Client: I have a 67-residue minibinder against a DUF2384 domain-containing protein from Actinomycetota. How does it sit on its target? The sequences are as follows.
Target: MASPATAFGSITETDVRRGVPVTSVSAAAAALQLPVAEVLEWLSISPRTWVRRKQQGVLDVLEGDRVARLHRLVRRAQAILGGVAEGRTWLTTPQHALHRRTPLAVAATEVGADAVFQLLGRIEHGVFS
Starting binder: QETEATREALRKLRRIARGRPFREADPDEKRAFLMAFAGYLRRKGLSSPALERELRRLRAEVAREEQ

Here is the predicted structure of the unmutated complex.
Amino acid sequence: MASPATAFGSITETDVRRGVPVTSVSAAAAALQLPVAEVLEWLSISPRTWVRRKQQGVLDVLEGDRVARLHRLVRRAQAILGGVAEGRTWLTTPQHALHRRTPLAVAATEVGADAVFQLLGRIEHGVFS
Amino acid sequence: QETEATREALRKLRRIARGRPFREADPDEKRAFLMAFAGYLRRKGLSSPALERELRRLRAEVAREEQ
């Protein structure tokens, strides 16, 4: 069965080039139980741009790349921590290892996302610093 | 179900939990590891009364530290 391009956590390089559907934003918002507006802020998508994107049906390449990163982060947290609620709670709760910032907030930049993915790897393997 | 695999998993859990890095970690880090370890056991189909008892004990210990 072909994987739909809009499925949560299934955004490919080809999807980004062709245009990631705007529904990917609401899928992330649902997984995180956050307002869509907050996810748009994370993605650096202004309200005016969002109106235009909804009319177009797809995100631009940079926006698609960022939402793909968000989907991957959420999927990874869910996989490592054992569930949807567990991943969501961890991503949205301040962490000592991130100096009392939430993993979601830290991951808004590429450098921050790398640090969060590394932290998830350390948790997975029982490595504490 | 007591198998060699579940005994090995229990030894690994106890080794990590008794180590200084885990004991000195912040409670939120300890809780995240215990959630991840339980997920690992589920993915591998590993379960035994001893494993369940040890995970329960460690979770309770971490919960008391957070108070």

Consultant: It leans on the target mainly through its third helix. There, the binder's F33 rests on the target's G126 and F128, A32 on I123, A36 on I80, M35 on L81 and E86, and E29 on F128. F22 in helix 2 and A25 in the loop also meet F128. The polar contacts sit around this greasy core: D28 hydrogen-bonds to the backbone of H96, R42 to that of G82 and R43 to that of A79, while D26 lies against H96. All of this, and every outcome we discuss, comes from computer-predicted structures judged at the interface, not from laboratory measurement. This design is the first template.

Client: Take two positions in helix 3. Does the binder bind the target better with D28->N/F33->W?

Consultant: No, worse, according to the prediction, so the template stays. N28 gives up the H96 backbone for that of P94 and also touches T93. W33 keeps G126 but loses F128, and the whole pose shifts, with F22, A25 and E29 all leaving F128. New hydrogen bonds from K12 and D26 don't make up for this. Asparagine lacks aspartate's negative charge, which may matter here, but the pair can't be separated.

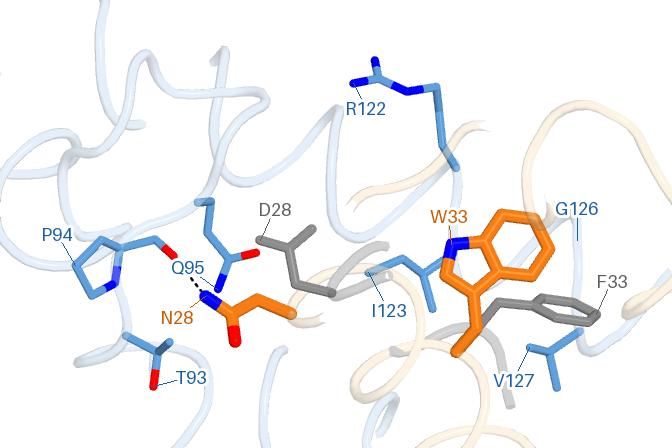
Close-up of D28->N/F33->W, with the old side chains in gray, the new ones in orange and target residues including T93, P94, G126 and V127 in blue. Each close-up shows one of several predicted models, with close polar atoms joined by dashes; a bond that most other predictions lack is treated as absent in the text.

Client: Does F33->H/A36->I raise, lower or preserve binding to the target?

Consultant: It lowers it, and by a wide margin in the prediction; the template is unchanged. F33 covers G126 and F128, and A36 sits on I80, but the model can't place the variant reliably, so its new contacts are unknown. Histidine is more polar than phenylalanine, a likely poor match for a greasy surface. Isoleucine's extra bulk at 36 could also contribute.

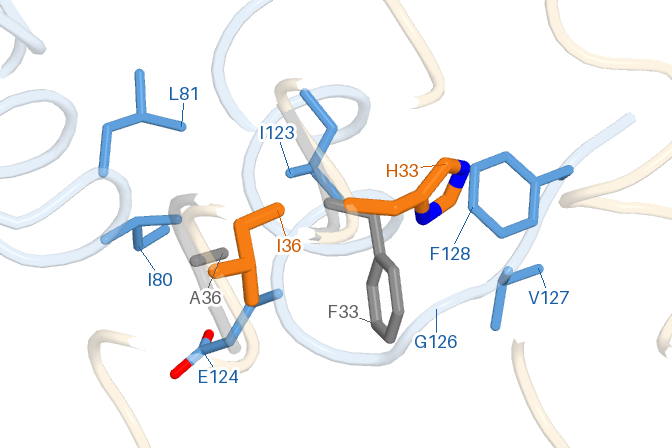
F33->H/A36->I laid onto the earlier design's pose, near the target's I80, I123, G126 and F128.

Client: Would one anticipate the F22->V/D28->E variant to bind the target less well than the template?

Consultant: Yes, much weaker binding is anticipated from the modelling, and the template holds. In the template F22 lies on F128, and D28 bonds to the H96 backbone. Neither contact can be confirmed in the variant, whose placement is uncertain. Valine is smaller and has no aromatic ring to offer F128. Glutamate keeps the charge of D28 but is longer, so charge alone may not satisfy this site.

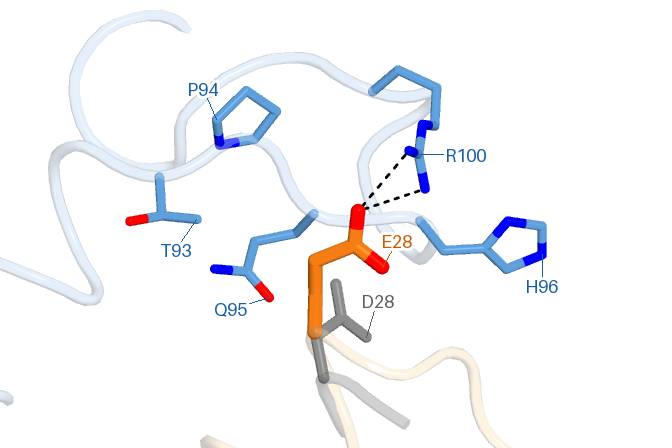
Close-up of D28->E beside the target's T93, P94, Q95, H96 and R100.

Client: Does D26->Q/M35->T hurt the binder's binding?

Consultant: No, it helps, by prediction, and this variant becomes the template. The direct contacts hardly change: Q26 still rests on H96, and T35 still touches L81 and E86. What is new is a salt bridge between the binder's R42 and the target's E86, on top of R42's bond to the G82 backbone. That pairing of opposite charges plausibly contributes, though neither mutation can be given the credit alone.

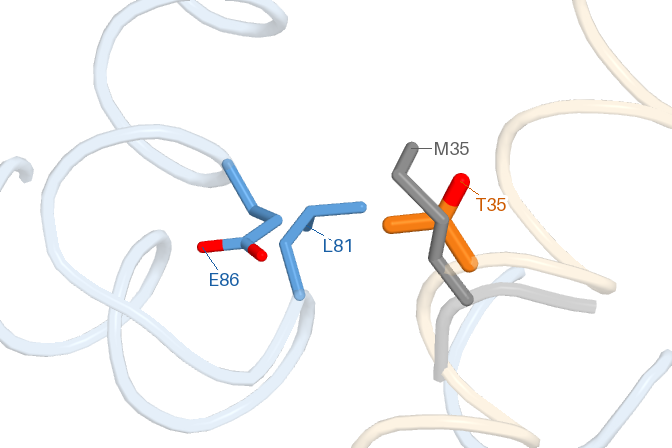
Close-up of M35->T beside the target's L81 and E86.

Client: Now the two neighbouring arginines. Is the R42->E/R43->D variant predicted to bind the target more strongly?

Consultant: No, it appears to bind far more weakly, so the template remains. R42 holds both the G82 backbone and E86, whereas R43 now only grazes A79. The variant has no dependable pose, but the chemistry suggests a reason: a glutamate at 42 would bring a negative charge towards the target's own negative E86. R43->D may add to the harm; the test doesn't tell them apart.

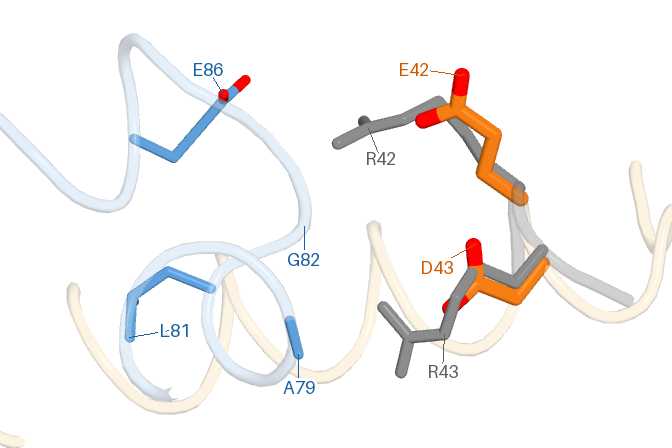
R42->E/R43->D laid onto the earlier design's pose, near the target's A79, L81, G82 and E86.

Client: What about larger side chains in the middle of helix 3? Does the binder bind the target better with A32->M/A36->W?

Consultant: No, much worse in the prediction, and the template is kept. A32 packs against I123, while A36 lightly brushes I80, L81 and I123. Both alanines are small, and both replacements are far bigger, so crowding is a reasonable suspicion. It can't be checked directly, because the variant's pose is not trustworthy.

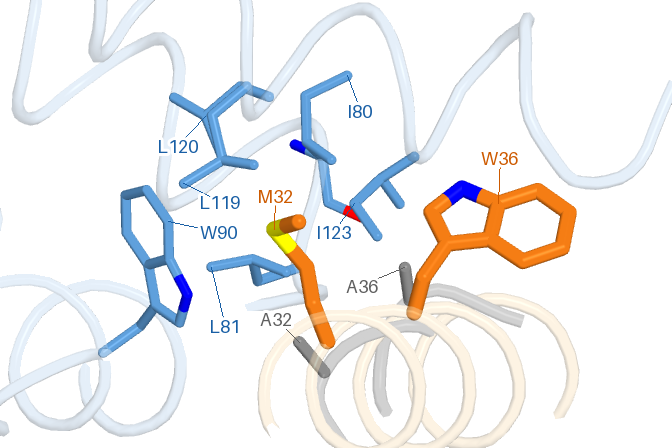
Close-up of A32->M/A36->W near the target's I80, L81, W90, L119 and I123.

Client: Does Q26->D/A36->V raise, lower or preserve binding?

Consultant: It preserves it, as far as the prediction can tell, so the template doesn't change. D26 stays against H96, just as Q26 does. V36 makes fuller contact than alanine, reaching I80, L81, V127 and F128, and I16 picks up V127. That extra greasy contact brings no predicted gain, and the contacts don't show why.

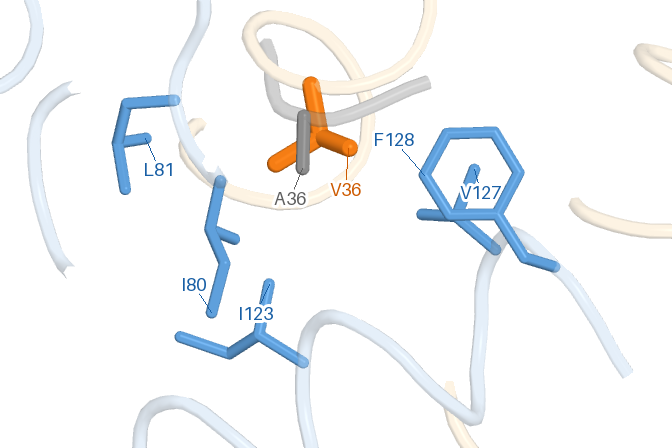
Close-up of A36->V beside the target's I80, L81, I123, V127 and F128.

Client: Would one anticipate the F22->Y/A36->F variant to bind the target less well than the template?

Consultant: Yes, far weaker binding is anticipated computationally, and the template stands. Yet Y22 still rests on F128, and F36 gains solid contact with I80, I123 and E124. The contacts therefore don't explain the drop. The size of phenylalanine at 36 is one suspect, and the hydroxyl that tyrosine adds at 22 is another.

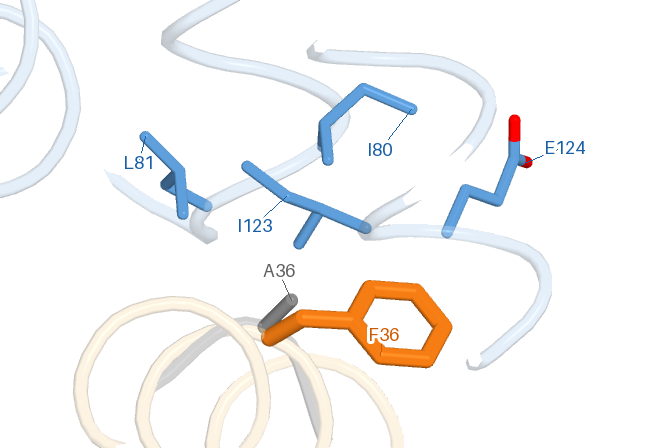
Close-up of A36->F beside the target's I80, L81, I123 and E124.

Client: Does A25->G/D28->R hurt the binder's binding?

Consultant: Yes, it hurts predicted binding badly; the template is retained. A25 touches F128 from the loop, and D28 both bonds to the H96 backbone and lies against H96 itself. The variant can't be positioned with confidence. R28 reverses the charge at a site where aspartate is well placed, which is the likelier problem, though losing the small methyl group of A25 could matter too.

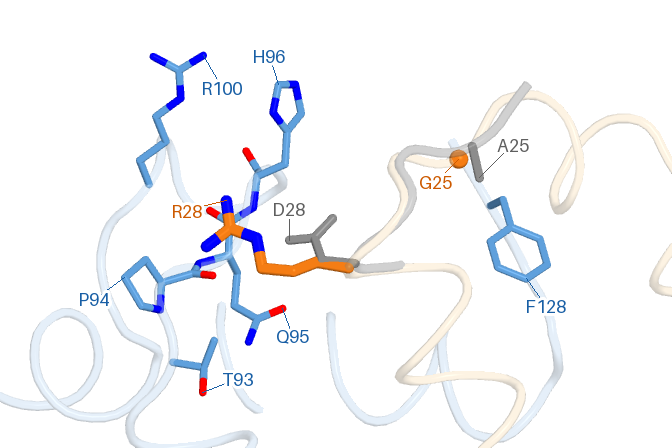
A25->G/D28->R laid onto the earlier design's pose, near the target's P94, H96, R100 and F128.

Client: Is the D28->L/F33->Q variant predicted to bind the target more strongly?

Consultant: No, it appears to bind much more weakly, and the template carries on. The mutations swap the chemistry of the two sites: L28 can't make the side-chain hydrogen bond that D28 makes to H96, and Q33 puts a polar group where F33 meets G126 and F128. Either mismatch could be costly. The model finds no reliable pose to show which dominates.

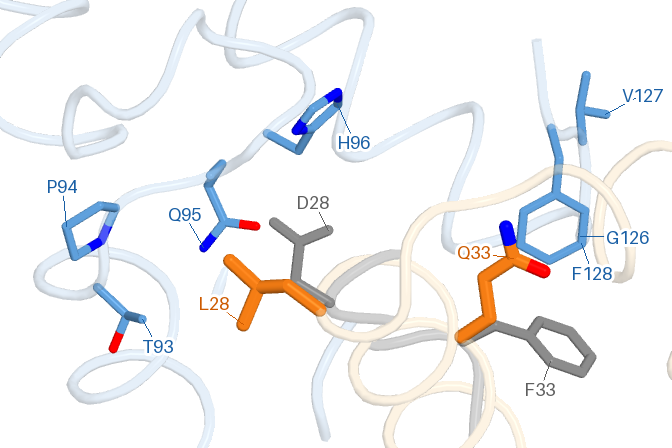
D28->L/F33->Q laid onto the earlier design's pose, near the target's P94, H96, G126 and F128.

Client: Does the binder bind the target better with T35->N/A36->V?

Consultant: No, the prediction is far worse, so the template is untouched. N35 keeps T35's contacts with L81 and E86, V36 packs on I80 and V127, and R42 now lies against G82. Nothing in that list accounts for the fall. Since A36->V is roughly neutral alongside Q26->D, suspicion leans towards N35, which is more polar than threonine, but that is only a lean.

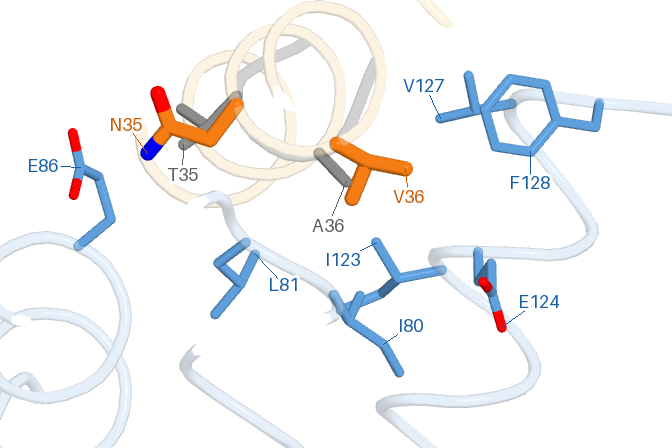
Close-up of T35->N/A36->V beside the target's I80, L81, E86, I123 and V127.

Client: Does D28->N/A36->V raise, lower or preserve binding?

Consultant: It lowers it sharply in the prediction, and the template stays put. The H96 backbone bond made by D28 can't be confirmed, because the variant has no well-defined pose. V36 is again the partner that is tolerated beside D26, so the loss of charge at 28 looks the more likely cause. The two mutations are still not tested apart.

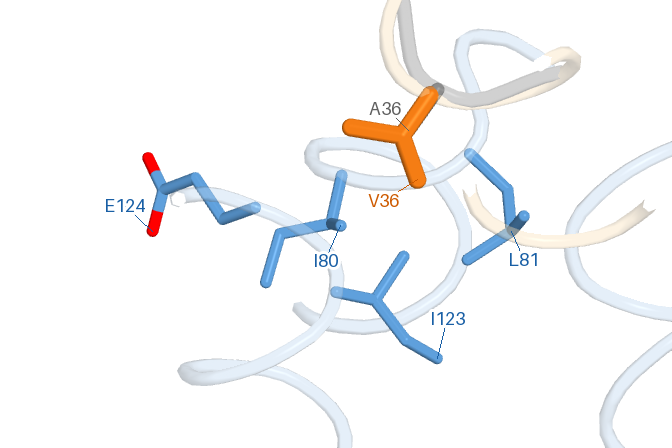
A36->V from the D28->N/A36->V variant, laid onto the earlier design's pose near the target's I80, L81, I123 and E124.

Client: Moving to helix 1 and the loop, would one anticipate the I16->K/Q26->I variant to bind the target less well than the template?

Consultant: Yes, much weaker binding is anticipated by the model, and the template persists. On paper the variant gains: K16 hydrogen-bonds to G126 and S129, where I16 only skims F128, and I26 touches A97 as well as H96. More contacts clearly don't guarantee a better prediction. One possible cost is placing a charged lysine beside a largely greasy patch.

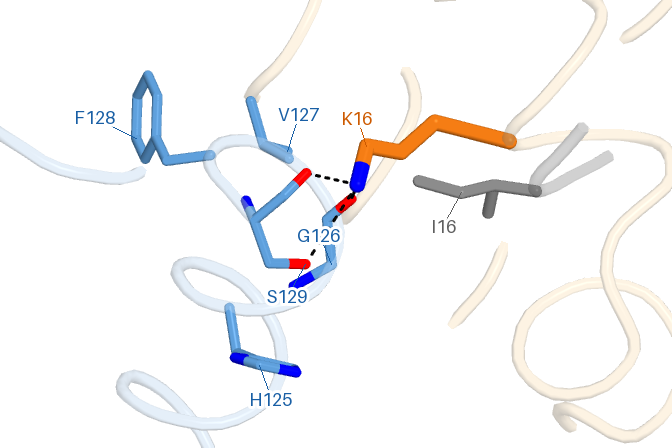
Close-up of I16->K beside the target's G126, V127, F128 and S129.

Client: Does A25->L/R43->W hurt the binder's binding?

Consultant: Yes, it hurts predicted binding severely, leaving the template as it is. A25 sits on F128, and R43 has only a faint contact with A79. Both replacements are bulky and greasy, and crowding is plausible at 25, where the alanine is already in contact. With no firm pose, the share owed to W43 is unknown.

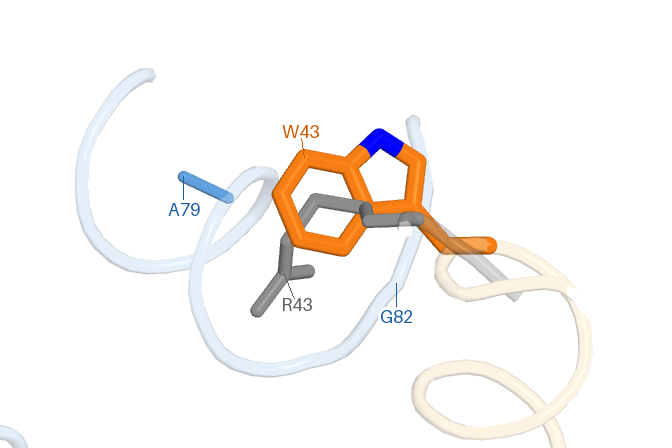
Close-up of R43->W beside the target's A79 and G82.

Client: Is the T35->I/A36->F variant predicted to bind the target more strongly?

Consultant: No, it appears far weaker, and the template is not replaced. T35 touches L81 and E86, while A36 makes only light contact. The variant's pose is unreliable, so its contacts can't be read. Isoleucine has no polar group to offer near the charged E86, and phenylalanine again brings much more bulk to 36; either may be at fault.

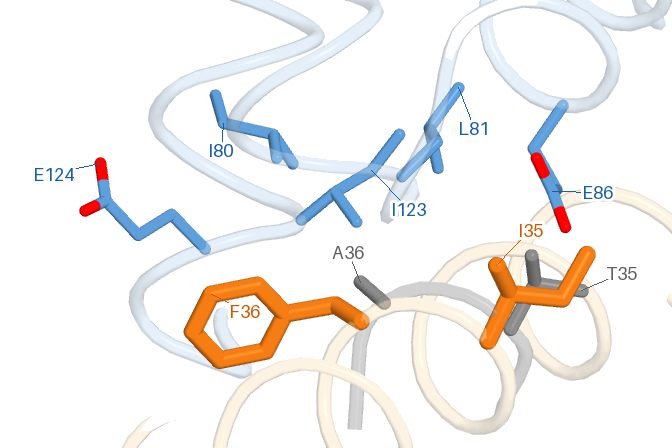
Close-up of T35->I/A36->F beside the target's I80, L81, E86, I123 and E124.

Client: Does the binder bind the target better with E29->L/T35->W?

Consultant: Yes, better, the prediction says, and this variant is the new template. E29 scarcely meets A97 and F128, whereas L29 settles onto I123 and F128, a sensible exchange of a charged side chain for a greasy one on a greasy surface. W35 keeps L81 and E86 and adds T89. R42 loses its salt bridge with E86, so that bridge isn't essential to a good prediction. The gain belongs to the pair.

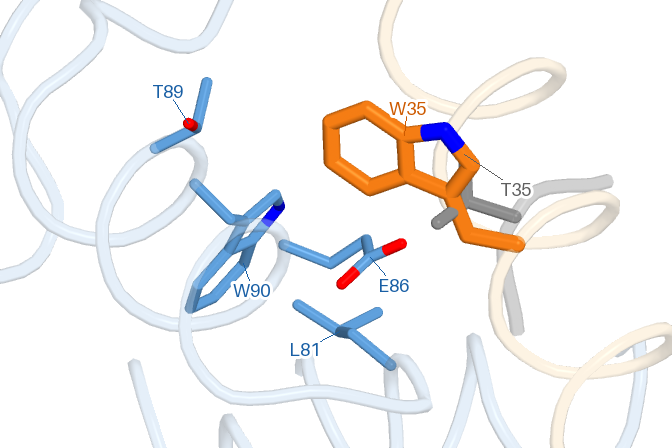
Close-up of T35->W beside the target's L81, E86, T89 and W90.

Client: Does F33->M/W35->T raise, lower or preserve binding?

Consultant: It raises it, by prediction, and the variant takes over as the template. M33 moves from G126 and F128 to I123 and V127, staying greasy but giving up the ring. T35 returns to L81 and E86 without T89. The pose shifts: K12 bonds to the V127 backbone, I16 swaps F128 for V127, and P21 reaches G126, while F22 and A25 let go of F128. A better overall fit is a fair inference, but not one to pin on either mutation.

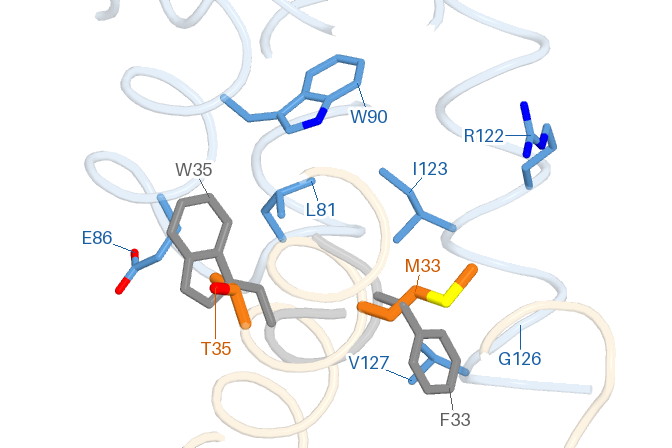
Close-up of F33->M/W35->T beside the target's L81, E86, I123, G126 and V127.

Client: Further along helix 3, would one anticipate the F37->P/Y40->F variant to bind the target less well than the template?

Consultant: Yes, much weaker binding is anticipated from the model, so the template is kept. P37 still meets V127, but F40 leaves F128 and only skims G82. T35 loses L81, A36 loses F128, and R42 loses the G82 backbone; new contacts from I16 and D28 don't compensate. Proline generally disrupts helices, which makes it a strong suspect, though Y40->F is not cleared.

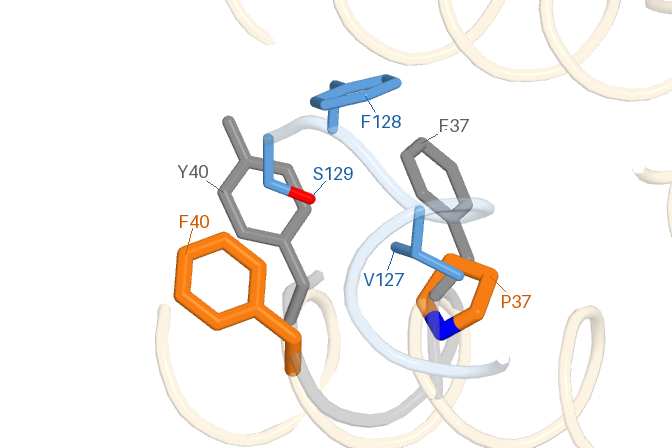
Close-up of F37->P/Y40->F beside the target's V127, F128 and S129.

Client: Which design is best overall, then?

Consultant: The one from F33->M/W35->T. It differs from the starting design by Q26, L29, M33 and T35, and its predicted binding is far better.
Best design: QETEATREALRKLRRIARGRPFREAQPDLKRAMLTAFAGYLRRKGLSSPALERELRRLRAEVAREEQ

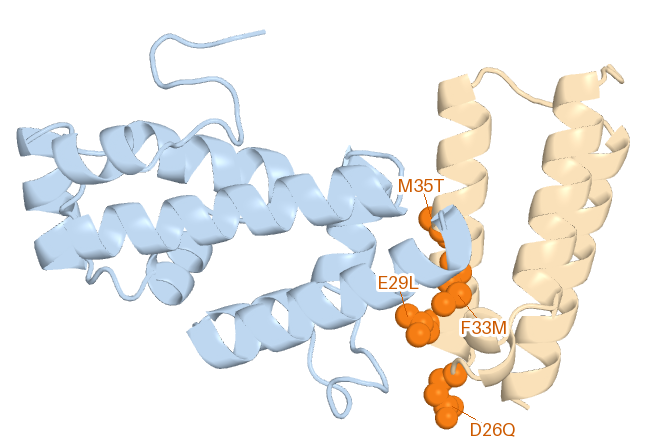
The whole complex, with the target in pale blue, the binder in pale orange and the side chains that differ from the start as orange spheres.

Client: What does this target want from a binder?

Consultant: The predictions favor a greasy helix face against I123, V127 and F128. In the best design L29, A32, M33, A36, F37 and Y40 supply most of it, helped by I16 from helix 1. At 33, phenylalanine and methionine both appear in templates, while the variants with histidine, glutamine or tryptophan all do worse.

Keep 36 small: valine is at best neutral, and every variant with isoleucine, phenylalanine or tryptophan there falls far behind. Alanine also looks safest at 25 and 32, on thinner evidence.

At the edges, the target wants specific polar partners. Aspartate at 28 suits the H96 backbone; asparagine, glutamate, arginine and leucine all come with losses, though always alongside another mutation. Arginine at 42 suits the G82 backbone and E86, and an acid there is best avoided. Threonine at 35 serves well beside L81 and E86; tryptophan can work too, while the asparagine and isoleucine variants do poorly.

Finally, avoid proline within helix 3, and don't judge a mutation by how many contacts it adds: K16 and F36 both gain contacts in variants predicted to bind far worse. Because the mutations come in pairs, treat these as well-supported leanings, not proven rules. Whether any of these designs binds in reality is still unknown.